Refitting an antibody to a charged surface of RlpA

The site posed a problem of charge: aspartates and glutamates lay among lysines, an arginine and patches of nonpolar side chains. Any charged group brought against it had to find a partner that repaid the cost of shedding water. The target was the probable endolytic peptidoglycan transglycosylase RlpA from Chitinophagaceae, and the binder was an antibody Fv. All structures and binding outcomes here were computed, not measured.

Target: MRRLLITTVLFLVGLHLYGQKPANTNNKKGVASFYHDKFEGRRTATGEVFDNDKYTAACNKLQLGTYVKVTNAANGRIVYVRINDRMAANNQRLIDLASVAAEQLDFTDAGTTKVKLEIVSEKEGKMGILAQKEVFASPKNEF

Starting Fv: VH: QVQLTESGPGLVAPSQSLSITCTVSGFKLSRNRLHWVRQPPGKGLEWLVVIFSTGRPFYNSALKSRLSISKDNSKSQVFLKMNSLQTDDTAMYYCARLMQIYYWGQGTTLTVSS VL: DIELTQSPATLSVTPGDSVSLSCRASQSADFDLHWYQQKSHESPRLLIKYAFFGDSGIPSRFSGSGSGTDFTLSINSVETEDFGMYFCQQSYNFRLTFGGGTKLEIK

This is the structural model for those sequences.
Amino acid sequence: MRRLLITTVLFLVGLHLYGQKPANTNNKKGVASFYHDKFEGRRTATGEVFDNDKYTAACNKLQLGTYVKVTNAANGRIVYVRINDRMAANNQRLIDLASVAAEQLDFTDAGTTKVKLEIVSEKEGKMGILAQKEVFASPKNEF
Amino acid sequence: QVQLTESGPGLVAPSQSLSITCTVSGFKLSRNRLHWVRQPPGKGLEWLVVIFSTGRPFYNSALKSRLSISKDNSKSQVFLKMNSLQTDDTAMYYCARLMQIYYWGQGTTLTVSS
Amino acid sequence: DIELTQSPATLSVTPGDSVSLSCRASQSADFDLHWYQQKSHESPRLLIKYAFFGDSGIPSRFSGSGSGTDFTLSINSVETEDFGMYFCQQSYNFRLTFGGGTKLEIK
């Protein structure tokens, strides 16, 4: 709760500092969290079955099917995900990630982090997700 | 080291039930999903079921009425049951972890014969 | 379910030949298509994951290509140890499916 309020204030202040028109609608800032394992097997807003090993996310502010590049503001790590779900209407978080994505962003111990979302093309999103599958192992699969 | 070991009855009569066990080491069933796959002699691989870390299963739709799966996280064991066995259920049965780093068990043979 | 159709069913070749094996999906699997080798009385061995990426220790003569519905496994200069069965498998859906296989045999 306290983390969400801090993130919201920083986001709004950043938009006003340059006296400019709203930035490109492709860029959003806010707090990210990740799905609890208990949600595996449940239906998402697109009718898909939620899978913590797929690079997907819930977001109330972006169209379902949108691909985004997520940057962790704390460490600069990035991940590509597809939006396929919604959160509760009163949820103040920007995005809830599948755990494989949160592990790549390296914030699962903290529980939340500040992120920037950039809307990307379907091609960039799919290729980014493919590259992630080559290199990155989920920590919960470790020996 | 990761290891998956299947154990089962070997030979079962038609119309009876199969119960086979996968025992795993080197990873936790509370954090990993597990698949069962079978292979009839000289034929291809057929996916049977996945059990998710939460215990929730999803079955091959053609076999769903005859299959059930459960697990015991503390014993690192997954249990597959199949009812109403027929001779065409004769196969090698594998448990497998099929993500990022892939591991297959050695398999256990089931023969369904009078 | 996503059906996978492999062709040809059998390839008879001489060591040193180069071959291509086909896997066609009934609907798009994006890049979530994997290739296995299986020799008699053995468990499947992963060769190629996500259409392109050789698994650890796989010889460079094995390569994969394709996306969506059409996928190819290529073996440059087949070696005697390469004879056996080859399967494709999709993981686009966690309800996994496998191709029927291609047998690579010595001519």
């Amino acid at each position: 709760m306290r983390r969400l309020l801090i993130t919201t204030v920083l986001f709004l202040v950043g938009l006003h500092l340059y006296g400019q028109k709203p930035a490109n609608t492709n860029n959003k800032k806010g707090v990210a969290s990740f799905y609890h394992d208990k949600f595996e097997g449940r239906r998402t807003a697109t009718g898909e079955v939620f899978d913590n090993d797929k690079y997907t996310a819930a977001c109330n502010k972006l169209q379902l099917g949108t691909y985004v590049k997520v940057t962790n503001a704390a460490n600069g790590r990035i991940v590509y995900v597809r939006i396929n779900d919604r959160m509760a209407a009163n949820n103040q978080r920007l995005i809830d990630l599948a755990s494989v994505a949160a592990e790549q962003l390296d914030f699962t111990d903290a529980g939340t982090t500040k992120v920037k979302l950039e809307i990307v093309s379907e091609k960039e999103g799919k290729m980014g997700i493919l590259a992630q599958k080559e290199v990155f192992a989920s920590p919960k699969n470790e020996f | 080291q990761v290891q998956l070991t299947e154990s089962g009855p070997g030979l079962v009569a038609p119309s009876q039930s199969l119960s086979i066990t996968c025992t795993v080491s080197g990873f936790k069933l509370s954090r990993n999903r597990l698949h069962w796959v079978r292979q009839p002699p000289g034929k291809g691989l057929e996916w049977l079921v996945v059990i998710f870390s939460t215990g929730r299963p999803f079955y091959n739709s053609a076999l769903k009425s005859r299959l059930s799966i459960s697990k015991d996280n503390s014993k690192s064991q997954v249990f597959l049951k199949m009812n109403s066995l027929q001779t065409d259920d004769t196969a090698m049965y594998y448990c497998a972890r099929l993500m990022q780093i892939y591991y297959w068990g050695q398999g256990t043979t089931l023969t369904v014969s009078s | 379910d996503i059906e996978l159709t492999q062709s040809p069913a059998t390839l008879s070749v001489t060591p040193g030949d180069s071959v291509s094996l086909s896997c066609r999906a009934s609907q798009s699997a994006d890049f979530d298509l994997h290739w296995y080798q299986q020799k008699s009385h053995e468990s499947p061995r992963l060769l190629i994951k996500y259409a392109f990426f050789g698994d650890s220790g796989i010889p460079s003569r094995f390569s994969g290509s394709g996306s969506g519905t059409d996928f190819t496994l290529s073996i440059n200069s087949v070696e005697t140890e390469d004879f056996g069965m080859y399967f494709c498998q999709q993981s686009y859906n966690f309800r996994l499916t496998f191709g029927g296989g291609t047998k690579l045999e010595i001519k």

Numbering runs sequentially along each chain. Antibody residues are marked VH or VL, and unmarked residues belong to the target. Each mutant was built on and compared with the reference, the best design up to that point.

The first mutant combined VH Met99 to Ser with VL Tyr92 to Lys. The methionine had packed on Asp53, and the tyrosine had a backbone hydrogen bond to Lys54. It scored level with the reference and was not kept. VH Ser99 hydrogen-bonded to Asp53, while VL Ser91 took over the bond to Lys54, suggesting an even trade.

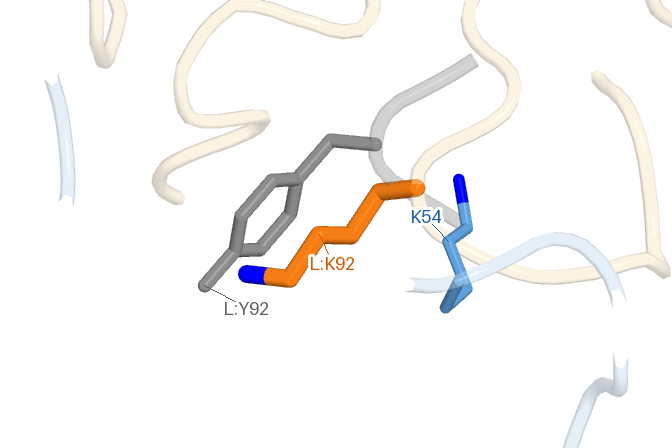
VL Tyr92 to Lys beside Lys54, with the old side chain gray, the new one orange and the target blue. Each close-up shows one of several predicted models, with close polar atoms joined by dashes; the description keeps to bonds found in a majority of the models.

VH Arg56 to Val was paired with VL Phe94 to Tyr. The arginine had grazed Glu40 and Gly41, and the phenylalanine had rested on Val49. Predicted binding hardly moved, so the reference stayed. The valine packed on Gly41 and the tyrosine on Val49, but the added packing may have been offset by losing the VL Tyr92 bond to Lys54.

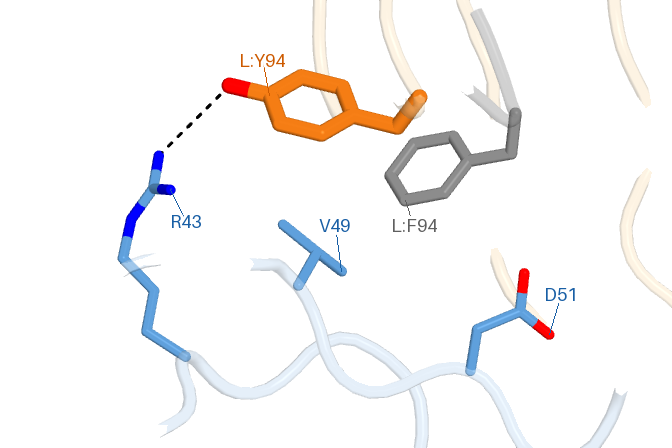
VL Phe94 to Tyr with Arg43, Val49 and Asp51.

VL Asp30 to Glu lengthened an acid that only brushed Lys126. The mutant scored alongside the reference and was set aside. The glutamate found no lasting partner, so this contact probably mattered little.

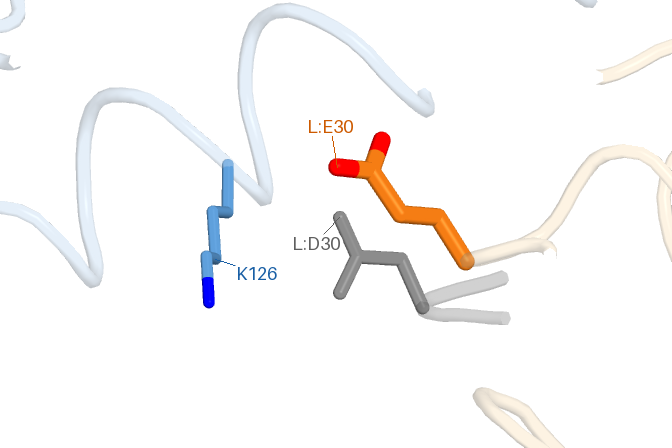
VL Asp30 to Glu near Lys126.

VL Tyr92 to Gln revisited the backbone bond to Lys54. Again the result was a near tie, leaving the reference in place. The glutamine scarcely reached Lys54, but VL Ser91 supplied the bond, as it had with lysine. The aromatic ring seemed dispensable.

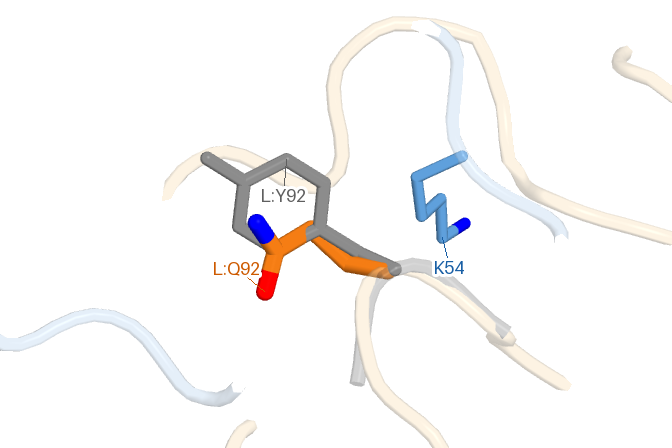
VL Tyr92 to Gln near Lys54, with the old binder laid onto the new pose.

VH Arg33, salt-bridged to Glu40, Asp51 and Asp53, was changed to Glu, along with VH Tyr103 to Ile at a position without steady contact. This mutant scored far below the reference, and its placement on the target became uncertain. Putting a carboxylate into an acidic cluster was the likeliest cause, although neither substitution was tested alone.

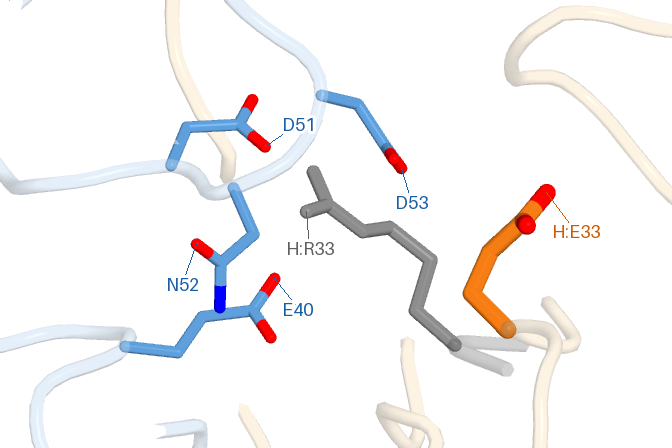
VH Arg33 to Glu with Glu40, Asp51, Asn52 and Asp53.

Next came VH Thr54 to Asn and VH Ile101 to Lys. The threonine had packed on Asp37, while the isoleucine had no regular partner. The pair scored above the reference and replaced it. The asparagine hydrogen-bonded to the Asp37 backbone, and the lysine just reached Glu142. VH Val2 and VH Arg97 also packed on Glu142, and VH Gly26 formed a backbone bond with Phe143. Either the amide's bond or this closer hold on the target's tail could have accounted for the gain.

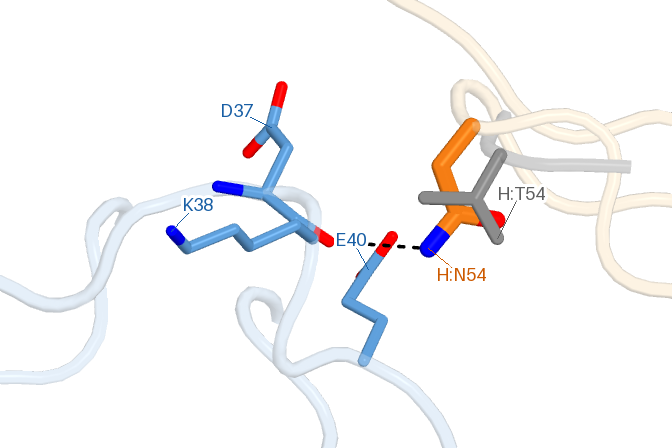
VH Thr54 to Asn with Asp37, Lys38 and Glu40.

VH Phe27 to Leu altered a residue lightly touching Asn141 and Phe143, and VH Arg56 to Asp one that now lay on Gly41, close to the like-charged Arg42. Together they scored far below the reference. The leucine kept its faint contacts, but the aspartate disengaged and packing on Glu142 and Met127 was lost elsewhere. Repulsion from Glu40 may have contributed, as may removal of the ring.

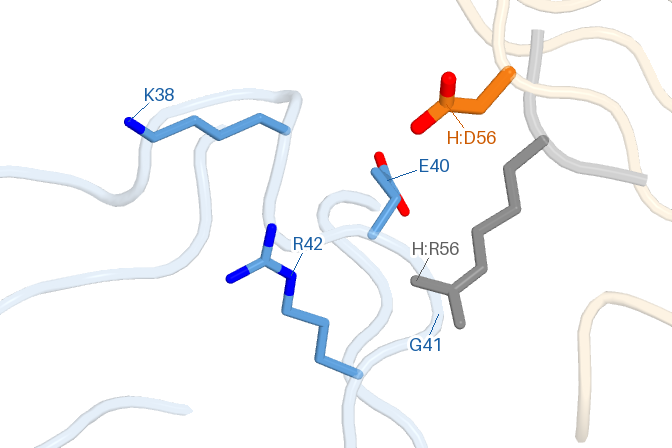
VH Arg56 to Asp with Lys38, Glu40, Gly41 and Arg42.

VH Phe27 to Glu changed that same ring beside Asn141 and Phe143 on its own. It scored below the reference. The glutamate made no steady contact, and neighbouring VH residues let go of Lys140, Glu142 and Phe143. The ring had perhaps been bracing its loop against the tail.

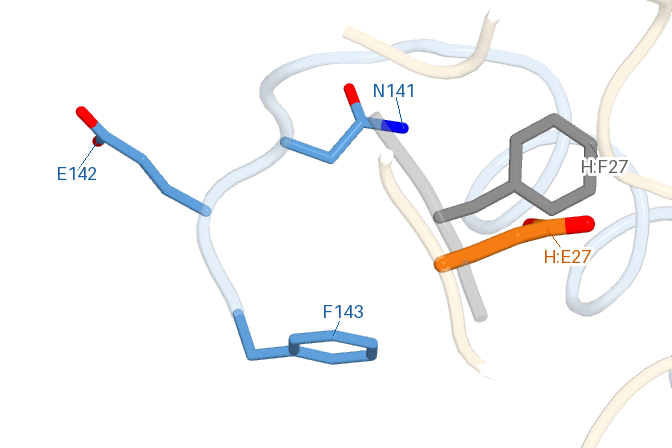
VH Phe27 to Glu near Asn141, Glu142 and Phe143.

Another mutant carried VH Gly26 to Ser, VH Asn32 to Gln, VH Asn54 to Trp and VH Arg97 to Ile. In order, the old residues had bonded to the Phe143 backbone, grazed Asn141, bonded to the Asp37 backbone, and held both Asn141 and Glu142. It scored far below the reference, and the Fv shifted on the target. Of the new residues, only the tryptophan stayed engaged, against Asp37 and Lys38. Fresh contacts elsewhere apparently could not replace the lost polar bonds.

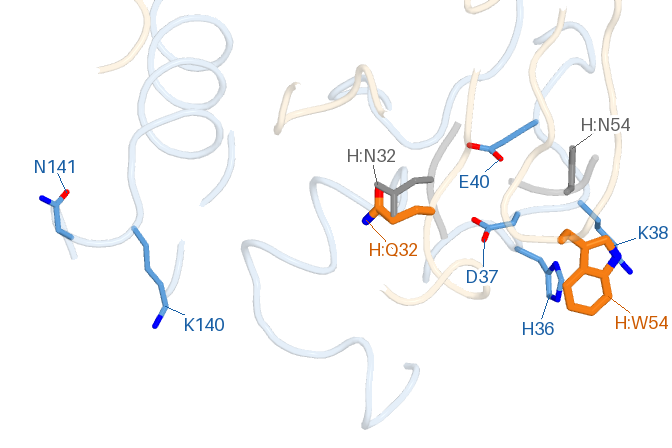
VH Asn54 to Trp and VH Asn32 to Gln with Asp37, Lys38, Lys140 and Asn141.

VH Arg56 to Glu, over Gly41, was joined by VL Tyr92 to Arg, at the backbone bond to Lys54. The combination scored far below the reference and gave no reliable binding geometry. Since VL position 92 had tolerated lysine and glutamine, suspicion fell on the acid near Glu40, though an arginine beside Lys54 could also have hurt.

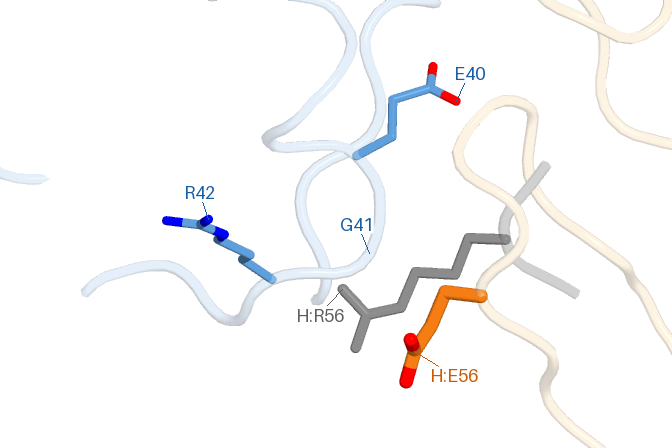
VH Arg56 to Glu with Glu40, Gly41 and Arg42.

VH Arg56 to Leu removed the charge next to Arg42 from the residue covering Gly41. The mutant scored about even with the reference and was not adopted. Leucine packed on Gly41, as valine had. Positive charge therefore looked optional here, whereas both mutants with an acid had fared badly.

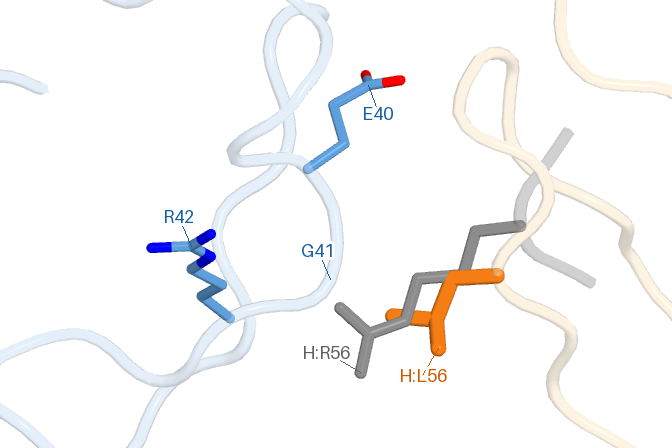
VH Arg56 to Leu with Glu40, Gly41 and Arg42.

VH Phe27 to His put a smaller, polar ring at the edge of Asn141 and Phe143. This scored below the reference. Histidine only skimmed Glu142, and the same neighbouring contacts disappeared as with glutamate, supporting the idea that a large nonpolar ring shaped the loop.

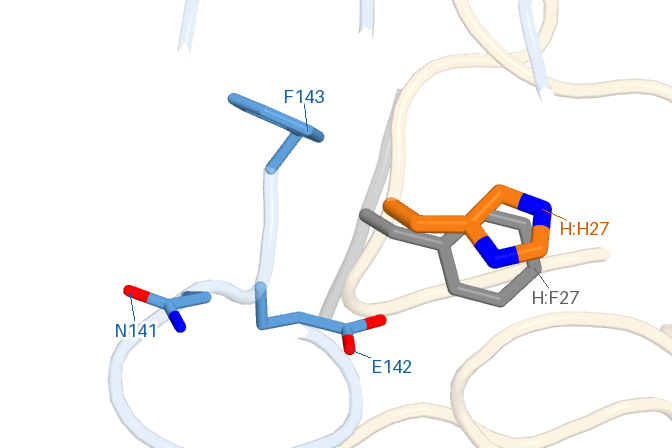
VH Phe27 to His near Asn141, Glu142 and Phe143.

VH Ser53 to Lys, VH Met99 to Ser, VH Gln100 to Arg and VL Phe52 to Val were then made together. The serine had brushed Asp37 and Glu40, the methionine had packed on Asp53, the glutamine had met Ala137 and Asn141, and the phenylalanine had lain on Leu130. Scoring above the reference, this mutant took its place. VH Lys53 formed a salt bridge with Asp37, and VH Arg100 formed one with Glu103 while packing on Phe136 and Pro139. VH Ser99 bonded to Asp53, and the valine lost touch. The new ion pairs plausibly outweighed some lost tail contacts, but no substitution could be credited individually.

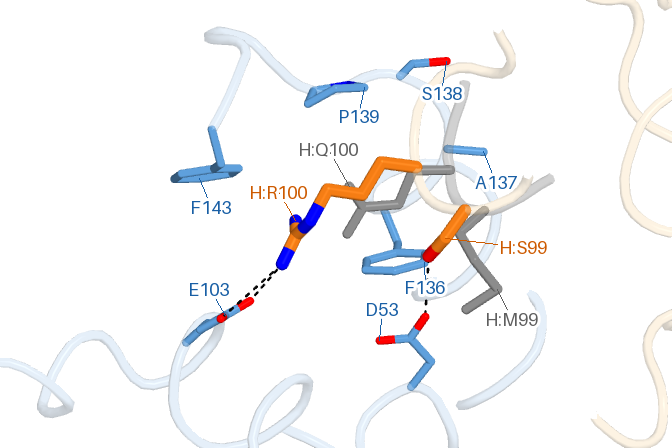
VH Gln100 to Arg and VH Met99 to Ser with Asp53, Glu103, Phe136 and Pro139.

The next mutant combined VH Lys28 to Gln, VH Phe52 to Asn, VL Asp32 to Trp and VL Phe94 to Lys. These positions had respectively bonded to the Phe143 backbone, packed on Glu40, salt-bridged Lys54 and Lys133, and covered Val49. It scored far below the reference, with no dependable model of the complex. Giving up ion pairs and nonpolar packing at once was probably too costly.

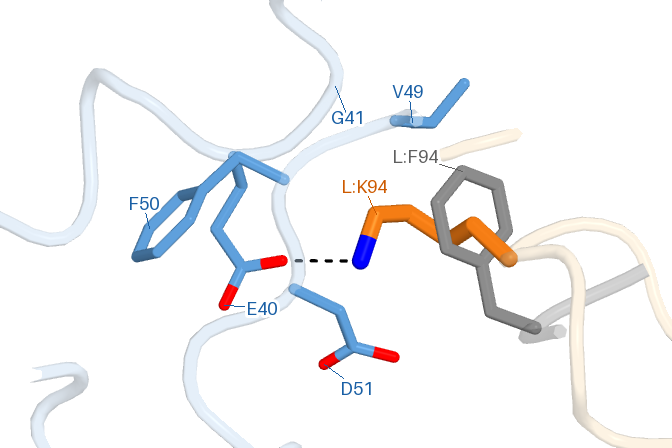
VL Phe94 to Lys with Glu40, Gly41, Val49, Phe50 and Asp51.

VH Lys53 to Arg exchanged the base paired with Asp37. Little separated it from the reference, which was retained. Arginine kept that salt bridge and also reached Glu103 and the target's Ser99, while the VL Ser91 bond to Lys54 lapsed. Either base seemed adequate.

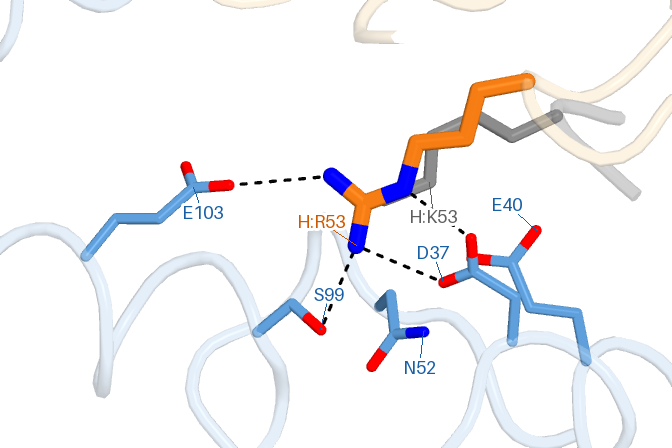
VH Lys53 to Arg with the target's Asp37, Glu40, Ser99 and Glu103.

VL Asp32 to Tyr replaced the acid bridging Lys54 and Lys133, and VL Tyr50 to Trp enlarged a ring lying on Lys133 and Ala137. The mutant scored below the reference. The tyrosine packed on both lysines and the tryptophan on Leu130 and Lys133, but VH Asn54 lost its bond to Asp37. Aromatic packing was probably a poor replacement for charge pairing.

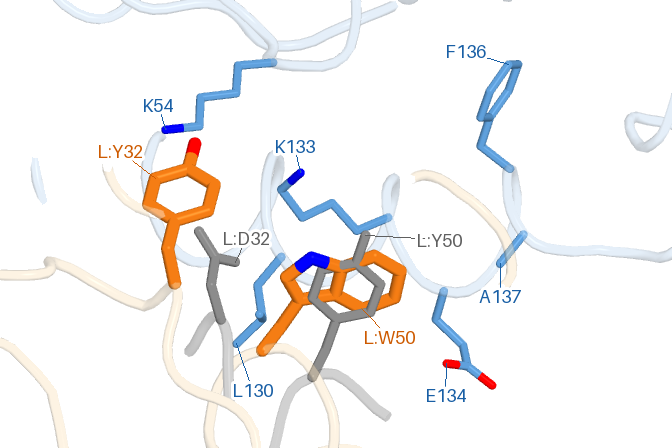
VL Tyr50 to Trp and VL Asp32 to Tyr with Lys54, Leu130, Lys133 and Ala137.

VH Phe52 to Leu trimmed a side chain packed on Glu40. This substitution scored above the reference and was kept. Leucine still lay on Glu40, while VH Lys53 added salt bridges to Glu40 and Asp53, and VL Phe94 reached Phe50. The smaller residue may have let its neighbour settle into the acidic cluster.

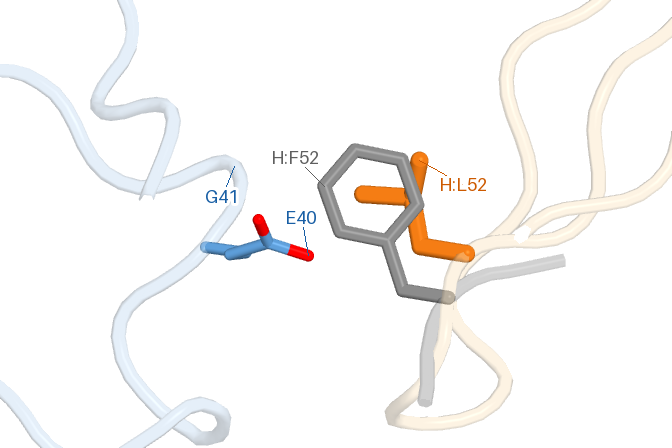
VH Phe52 to Leu with Glu40 and Gly41.

That mutant was the best overall, with a confidently modelled interface and predicted binding far above the start. It carried VH Leu52, VH Lys53, VH Asn54, VH Ser99, VH Arg100, VH Lys101 and VL Val52.

Final Fv: VH: QVQLTESGPGLVAPSQSLSITCTVSGFKLSRNRLHWVRQPPGKGLEWLVVILKNGRPFYNSALKSRLSISKDNSKSQVFLKMNSLQTDDTAMYYCARLSRKYYWGQGTTLTVSS VL: DIELTQSPATLSVTPGDSVSLSCRASQSADFDLHWYQQKSHESPRLLIKYAVFGDSGIPSRFSGSGSGTDFTLSINSVETEDFGMYFCQQSYNFRLTFGGGTKLEIK

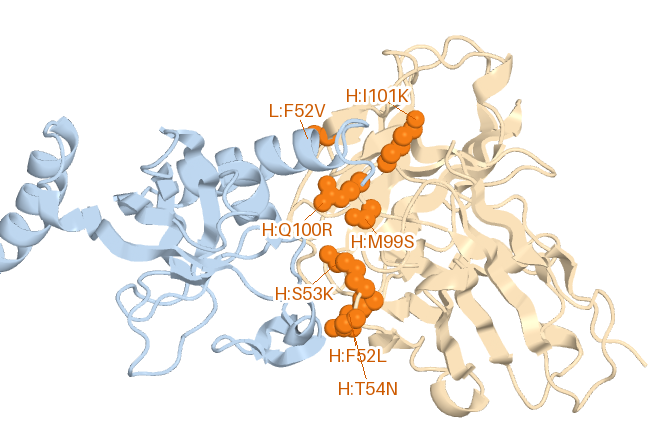
The final complex, with the target pale blue, the Fv pale orange and the changed side chains as orange spheres.

The predictions favored a binder that answered each charged patch with its opposite. VH Arg33 and a base at VH position 53 served the cluster of Asp37, Glu40, Asp51 and Asp53, with leucine preferred to phenylalanine at VH position 52 and VH Asn54 bonding to the target backbone. VH Arg100 met Glu103, VH Arg97 met Glu142, and VL Asp32 paired with Lys54 and Lys133. Rings covered the nonpolar patches, with VL Phe94 on Val49 and Phe50, and VL Phe31 and VL Phe53 on Leu130. VH Phe27 was worth keeping despite its slight contact. The predictions argued against polar residues there and, less certainly because other substitutions came along, against acids at VH positions 33 and 56 or aromatics in place of VL Asp32.